# Nanobody variants against a Corynebacterium HMA domain

An acidic surface poses a chemical problem: carboxylates are well solvated, and a binder that covers them must compensate for the water it displaces. The site on this target, an HMA domain-containing protein from Corynebacterium, mixed aspartates and glutamate with small valine patches along a helix and a neighbouring strand.

Target sequence: MTKNYSISGPSTEAAVDSLVDEVQLVRGIHTVDVDLENGRLTVSGEDFSGEEILQAIATAGYTLTNE

Starting nanobody: QVQLQESGGGLVQPGSSLRLSCAASGFTFSHYYMHWVRQAPGKGPEWVSIIDQRGGNTNYATSVKGRFSISRDNPSKTLYLQMNSLRPEDSAVYYCARSHSISGPGYDDLSGFTYRGQGTQVTVSS

A model of the two together, with the target as the first chain:
Amino acid sequence: MTKNYSISGPSTEAAVDSLVDEVQLVRGIHTVDVDLENGRLTVSGEDFSGEEILQAIATAGYTLTNE
Amino acid sequence: QVQLQESGGGLVQPGSSLRLSCAASGFTFSHYYMHWVRQAPGKGPEWVSIIDQRGGNTNYATSVKGRFSISRDNPSKTLYLQMNSLRPEDSAVYYCARSHSISGPGYDDLSGFTYRGQGTQVTVSS
């Protein structure tokens, strides 16, 4: 399954690397695609928890921008 | 310090095979999409292939599909390109590169990749 998130936060390479690291730690995640020019995080995988993805985003210092 | 180092090129006859390697250091290899791109003398850069962070999804330029195979080994921080049925038009300097997204940087622009190595020369000639 694939989920898209609208996010805002630091645009440095180190910050994006931390975001990828946190999201990759969520069980079931296969790919993590970060496109900050468009404010988008796309994740794919199997049986992963949306709540854990939201926590990973927050832990890495990013916020959701679209509800 | 981010470093990518390509190797495995050479001078071969048409129909031959070669396996290119790209050794990565100075960054967390498994966080990145990895790419192969190539540039022939007097031509612009050409995107060749992409592989996702865990190696599960791959894609290829139409000119190499069915002949080339991209793979990665995350424990050894190494990217590979298996090139079969080589043709004279495959002659180029081959580079590896990394990205955080399939959509950015662009596929066909070597200047759009954040980091790349010095390249390895492949020459296919009878």

All structures and binding effects described here were computed, not measured. Numbering is sequential along each chain and follows no antibody scheme, and residues belong to the binder unless labelled as the target's.

In the starting model, CDR1 lay against the helix, CDR2 met the strand, and CDR3 reached both. Each design was made from the best one so far, called the reference, and compared with it.

## 1. Tyr33 to Arg

Tyr33 in CDR1 rested against target Asp33. Grafting arginine into this position greatly loosened the predicted grip. No reliable pose emerged, but the result suggested that an opposite charge could not replace the ring's packing.

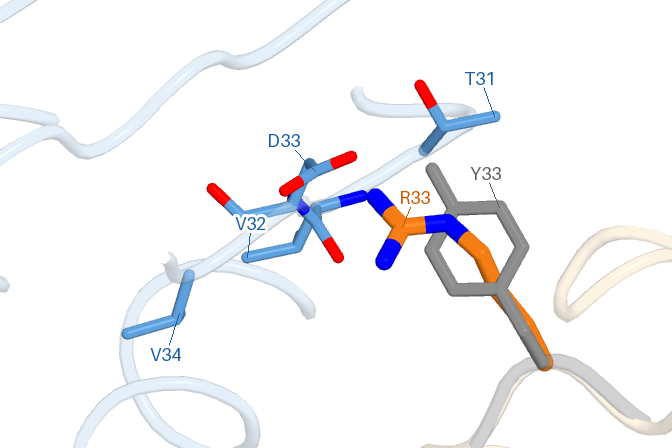
Tyr33 to Arg, overlaid on the earlier pose, with the old side chain gray, the new one orange, and target Thr31, Val32, Asp33 and Val34 blue. These views use one predicted model apiece and draw its polar contacts as dashes; the text goes by what most predictions agree on, which may be fewer bonds.

## 2. Ser30 to Thr and Thr114 to Asn

Ser30 in CDR1 hydrogen-bonded through its backbone to target Gln24, while Thr114 in CDR3 had no lasting target contact. When both substitutions were introduced, the modelled complex was much tighter, and this design became the reference. Thr30 kept the backbone bond and Asn114 remained unengaged, so the contacts did not explain the gain.

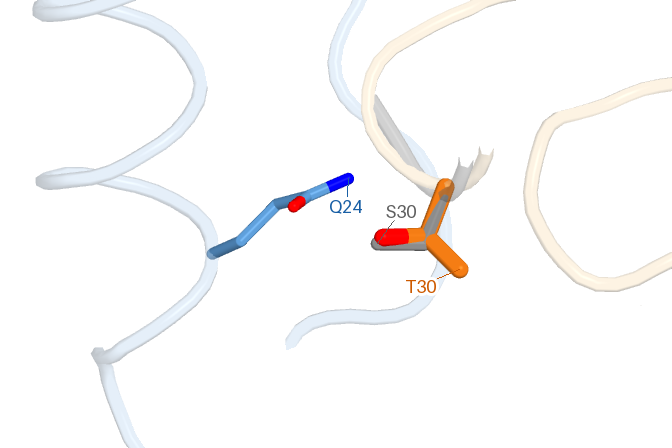
Ser30 to Thr beside target Gln24.

## 3. His31 to Trp

His31 in CDR1 hydrogen-bonded to target Asp17 and Asp21 and lay against target Val20. Computationally, the tryptophan design bound far less favorably than the reference. It could not be placed with confidence, perhaps because the larger ring did not fit against the helix.

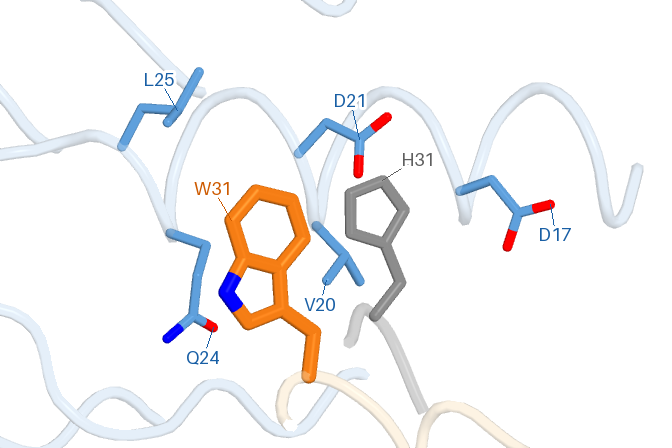
His31 to Trp with target Asp17, Val20, Asp21, Gln24 and Leu25.

## 4. Thr30 to Ser and His100 to Tyr

Thr30 made the backbone bond to target Gln24. His100 in CDR3 touched target Val16 and paired backbone to backbone with target Val34. Predicted affinity for the double substitution was severely compromised.

Those contacts persisted, and Tyr100 added packing against target Val20 and Val34, with hydrogen bonds to target Asp17 and the backbone of target Glu13. The richer contacts did not account for the loss, which could have come from either substitution.

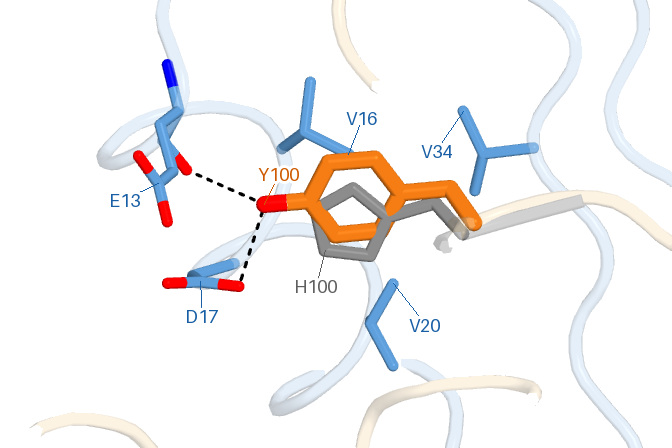
His100 to Tyr with target Glu13, Val16, Asp17, Val20 and Val34.

## 5. His100 to Arg

His100 contacted target Val16 and the backbone of target Val34. Arginine left the predicted hold tighter and was carried forward. It preserved both contacts and formed salt bridges with target Glu13 and Asp17, although His31 stopped packing against target Asp21. A long, cationic side chain probably suited this spot by reaching past the valine to the helix's acids.

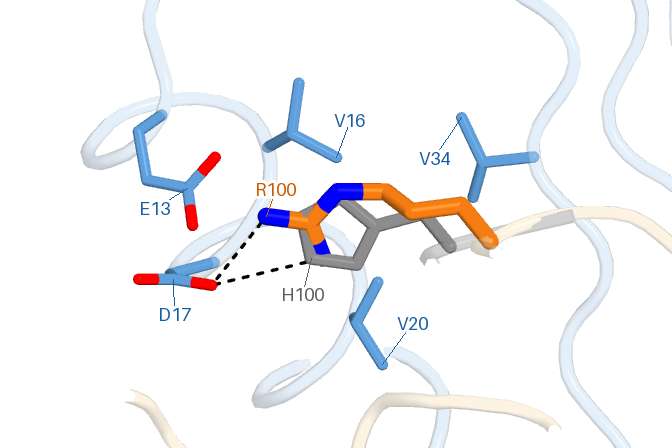
His100 to Arg with target Glu13, Val16, Asp17, Val20 and Val34.

## 6. Tyr33 to His

In the new reference, Tyr33 both leaned on and hydrogen-bonded to target Asp33. In the histidine variant, the computed hold was much weaker. His33 only grazed target Thr31, Val32 and Asp33, and among other rearrangements Arg100 traded its salt bridge with target Glu13 for a bond to that residue's backbone. As with arginine here, the likely cost was the loss of a phenol that fitted the strand.

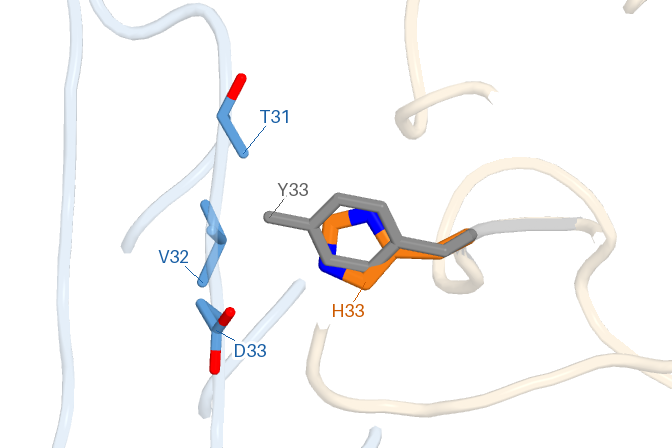
Tyr33 to His with target Thr31, Val32 and Asp33.

## 7. Ser101 to Asp

Ser101 in CDR3 hydrogen-bonded to target Asp33. Putting aspartate into the reference sharply loosened its modelled grip. The pose shifted, and Asp101 touched target Asp33 without the hydrogen bond while sitting near target Asp35. Repulsion between carboxylates was the probable cause.

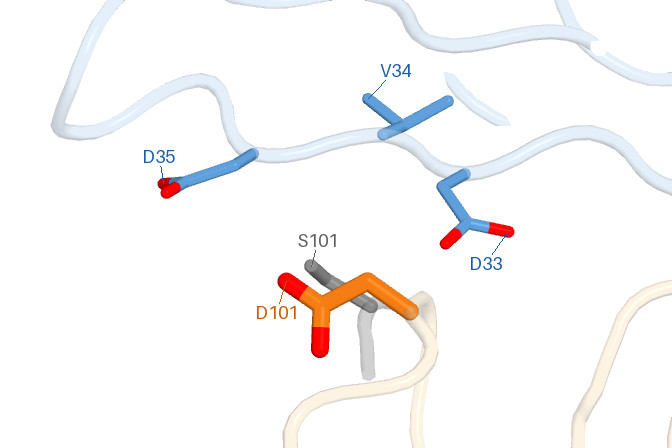
Ser101 to Asp with target Asp33, Val34 and Asp35.

## 8. His31 to Asn

His31 bridged target Asp17 and Asp21 with hydrogen bonds and packed against target Asp17 and Val20. When asparagine was introduced, the predicted complex was far weaker. Asn31 still bonded to both acids and touched the valine, but the packing against target Asp17 disappeared, as did the salt bridge from Arg100 to target Glu13. Hydrogen bonding alone seemed insufficient, and the imidazole's shape may have mattered too.

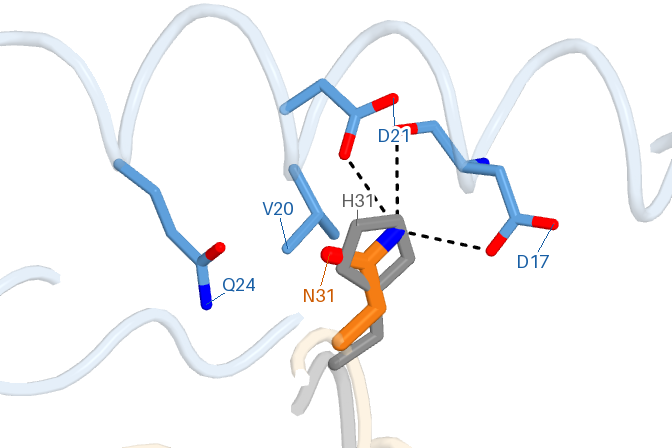
His31 to Asn with target Asp17, Val20, Asp21 and Gln24.

## 9. Asp52 to Ser and Arg100 to Val

Asp52 in CDR2 lay against target Thr31, while Arg100 engaged target Glu13, Val16, Asp17 and Val34. Computationally, this design bound much less favorably than the reference and had no dependable pose. Valine could not have supplied arginine's salt bridges, a plausible cost, but its effect was not separated from that of Ser52.

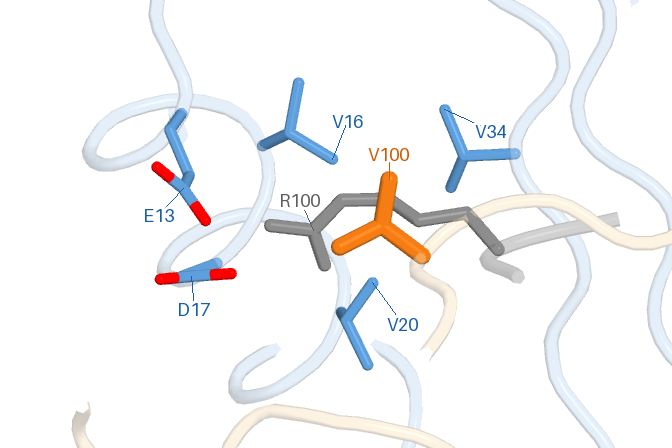
Arg100 to Val with target Glu13, Val16, Asp17, Val20 and Val34.

## 10. Ile102 to Phe

Ile102 in CDR3 used its backbone to hydrogen-bond to target Asp33. Predicted affinity with phenylalanine was compromised. The backbone bond survived, but Arg100 lost its salt bridge to target Glu13. The ring may have disturbed the loop, though the contacts gave no firm explanation.

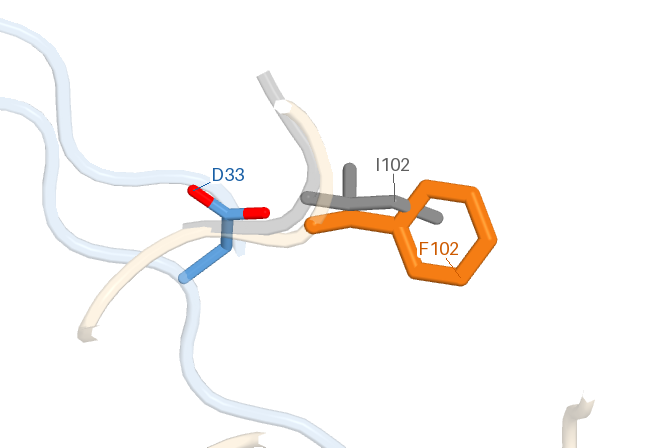
Ile102 to Phe beside target Asp33.

## 11. Asn114 to Thr

Asn114 made no persistent contact with the target. Restoring threonine left the predicted hold about as it was, and the reference kept Asn114. Thr114 was equally unengaged, which pointed to Thr30 as the likelier source of the gain in design 2. The salt bridge from Arg100 to target Glu13 vanished here too, suggesting that it was dispensable.

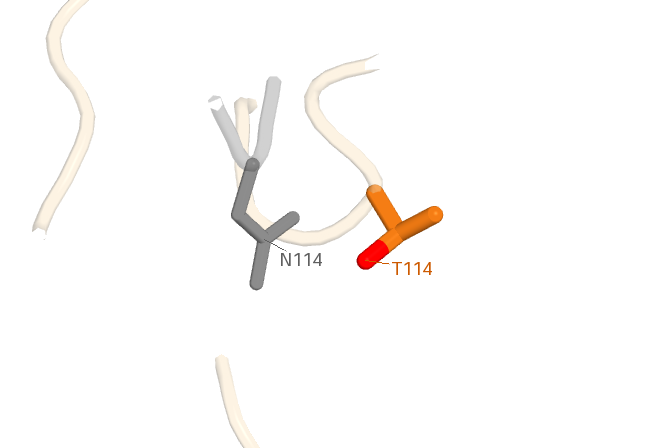
Asn114 to Thr, with no target residue near enough to draw.

## 12. Asp52 to Gly

Asp52 rested on target Thr31. In the glycine variant, the modelled hold was stronger, and this design became the reference. Gly52 had no stable contact of its own, but Asn57 now touched target Thr31, and Arg54 left target His30 and bonded to the backbone of target Gln24. Removing the side chain may have let CDR2 settle differently, while also taking a negative charge away from an acidic partner.

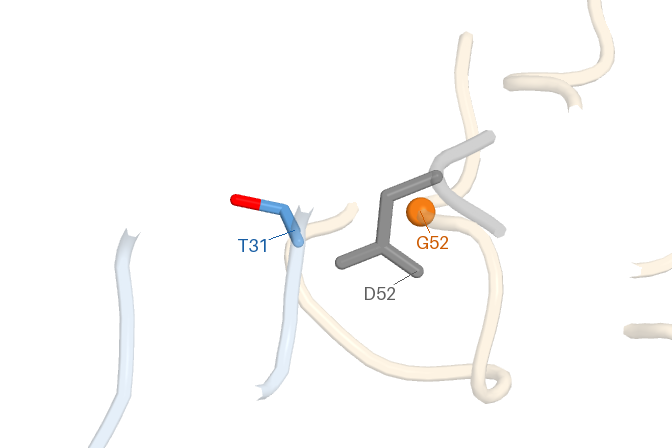
Asp52 to Gly beside target Thr31.

## 13. His31 to Lys and Ile102 to His

His31 contacted target Asp17, Val20 and Asp21, and the Ile102 backbone bonded to target Asp33. Grafting both substitutions onto the reference greatly loosened its predicted grip, leaving no trustworthy pose. Other single replacements had been unfavorable at each position, so either change could have contributed.

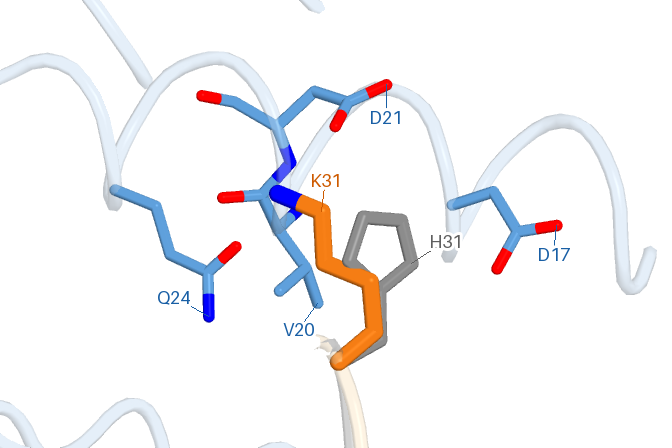
His31 to Lys, overlaid on the earlier pose, with target Asp17, Val20, Asp21 and Gln24.

## 14. Arg100 to Tyr

In this reference, Arg100 formed a salt bridge with target Asp17, touched target Val16 and paired with the backbone of target Val34. When tyrosine was introduced, the computed complex was weaker.

Tyr100 made the same broad contacts as in design 4. Among the changes elsewhere, His31, Tyr33 and Arg54 lost their hydrogen bonds to target Asp21, Asp33 and Gln24, respectively. Extra packing apparently did not repay the lost charge pairing and disturbed neighbours.

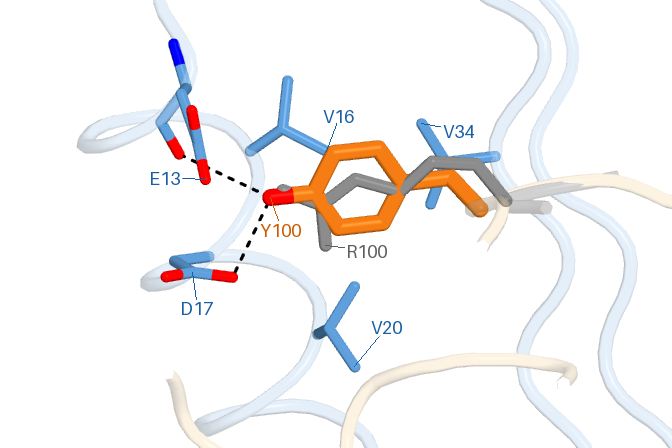
Arg100 to Tyr with target Glu13, Val16, Asp17, Val20 and Val34.

## 15. Gln53 to Ile and Arg100 to His

Gln53 in CDR2 hydrogen-bonded to the backbone of target Val32, while Arg100 held target Val16, Asp17 and Val34. Computationally, the design carrying both substitutions bound far less favorably, and its placement was uncertain. Histidine reversed the gain-producing change of design 5, and isoleucine's side chain could not hydrogen-bond, so both may have played a part.

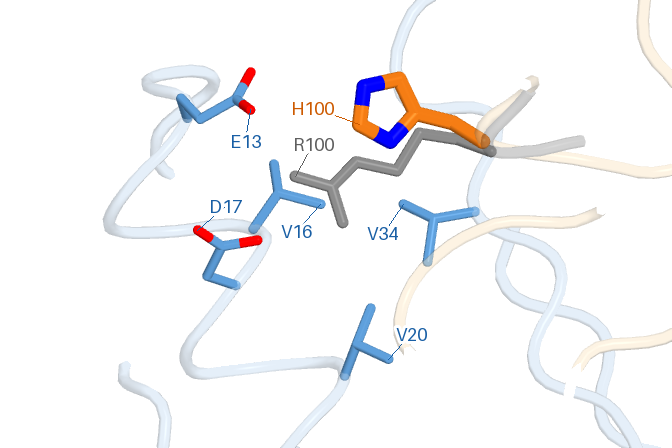
Arg100 to His, overlaid on the earlier pose, with target Glu13, Val16, Asp17, Val20 and Val34.

## 16. Gln53 to Leu

Gln53, bonded to the backbone of target Val32, was here replaced alone. Predicted affinity with leucine was severely compromised, and no convincing pose was found. Because leucine is similar in size but nonpolar, loss of the amide's hydrogen bond was the likely reason.

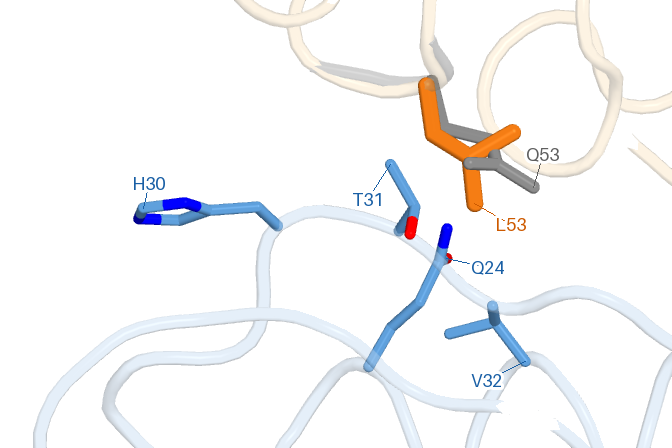
Gln53 to Leu, overlaid on the earlier pose, with target Gln24, His30, Thr31 and Val32.

## 17. Gln53 to Tyr

Tyrosine put a phenol in place of the amide that bonded to target Val32. It left the predicted hold far looser than the reference's, with no well-defined pose. Its hydroxyl can hydrogen-bond, but the bulky, rigid ring probably could not reproduce glutamine's geometry.

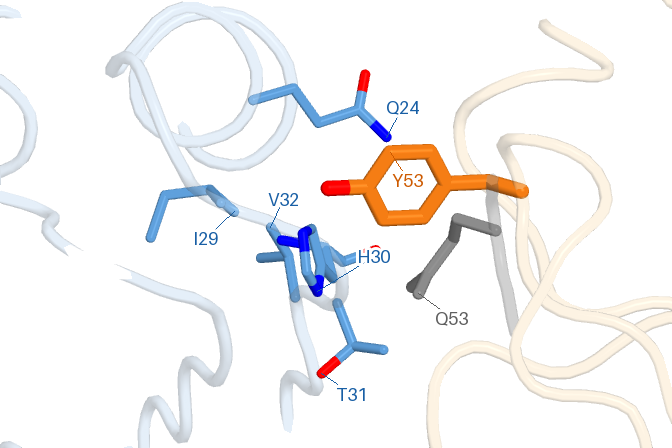
Gln53 to Tyr with target Gln24, Ile29, His30, Thr31 and Val32.

## What the predictions favored

Design 12 was the best overall, with predicted binding far better than the start's. It carried Ser30 to Thr, Asp52 to Gly, His100 to Arg and Thr114 to Asn.

Final sequence: QVQLQESGGGLVQPGSSLRLSCAASGFTFTHYYMHWVRQAPGKGPEWVSIIGQRGGNTNYATSVKGRFSISRDNPSKTLYLQMNSLRPEDSAVYYCARSRSISGPGYDDLSGFNYRGQGTQVTVSS

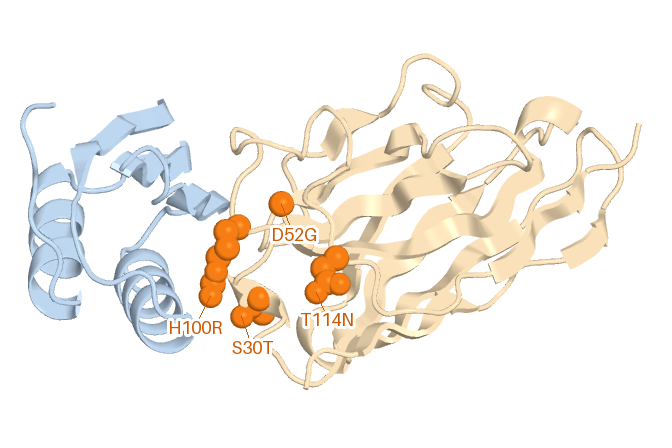
The whole final complex, with the target pale blue, the binder pale orange, and side chains that differ from the start as orange spheres.

Along the helix, the predictions favored histidine at position 31, bridging target Asp17 and Asp21, and arginine at 100, pairing with target Asp17 while covering target Val16. Tyr32 and Arg98 engaged target Glu13 but were never varied. Threonine appeared preferable at 30, whereas asparagine and threonine served about equally at 114.

Along the strand, they favored closely fitted polar groups: tyrosine at 33 and a small, neutral serine at 101 for target Asp33, and glutamine at 53 for the backbone of target Val32. Glycine was preferred to aspartate at 52, and isoleucine to phenylalanine at 102.

The models argued against adding a carboxylate beside the target's aspartates, replacing Gln53 with a nonpolar or aromatic residue, and adding aromatic bulk at 31 or 100. Even on this acidic surface, positive charge was not enough by itself: arginine was predicted to help at 100, where it preserved the existing contacts, and to hurt at 33.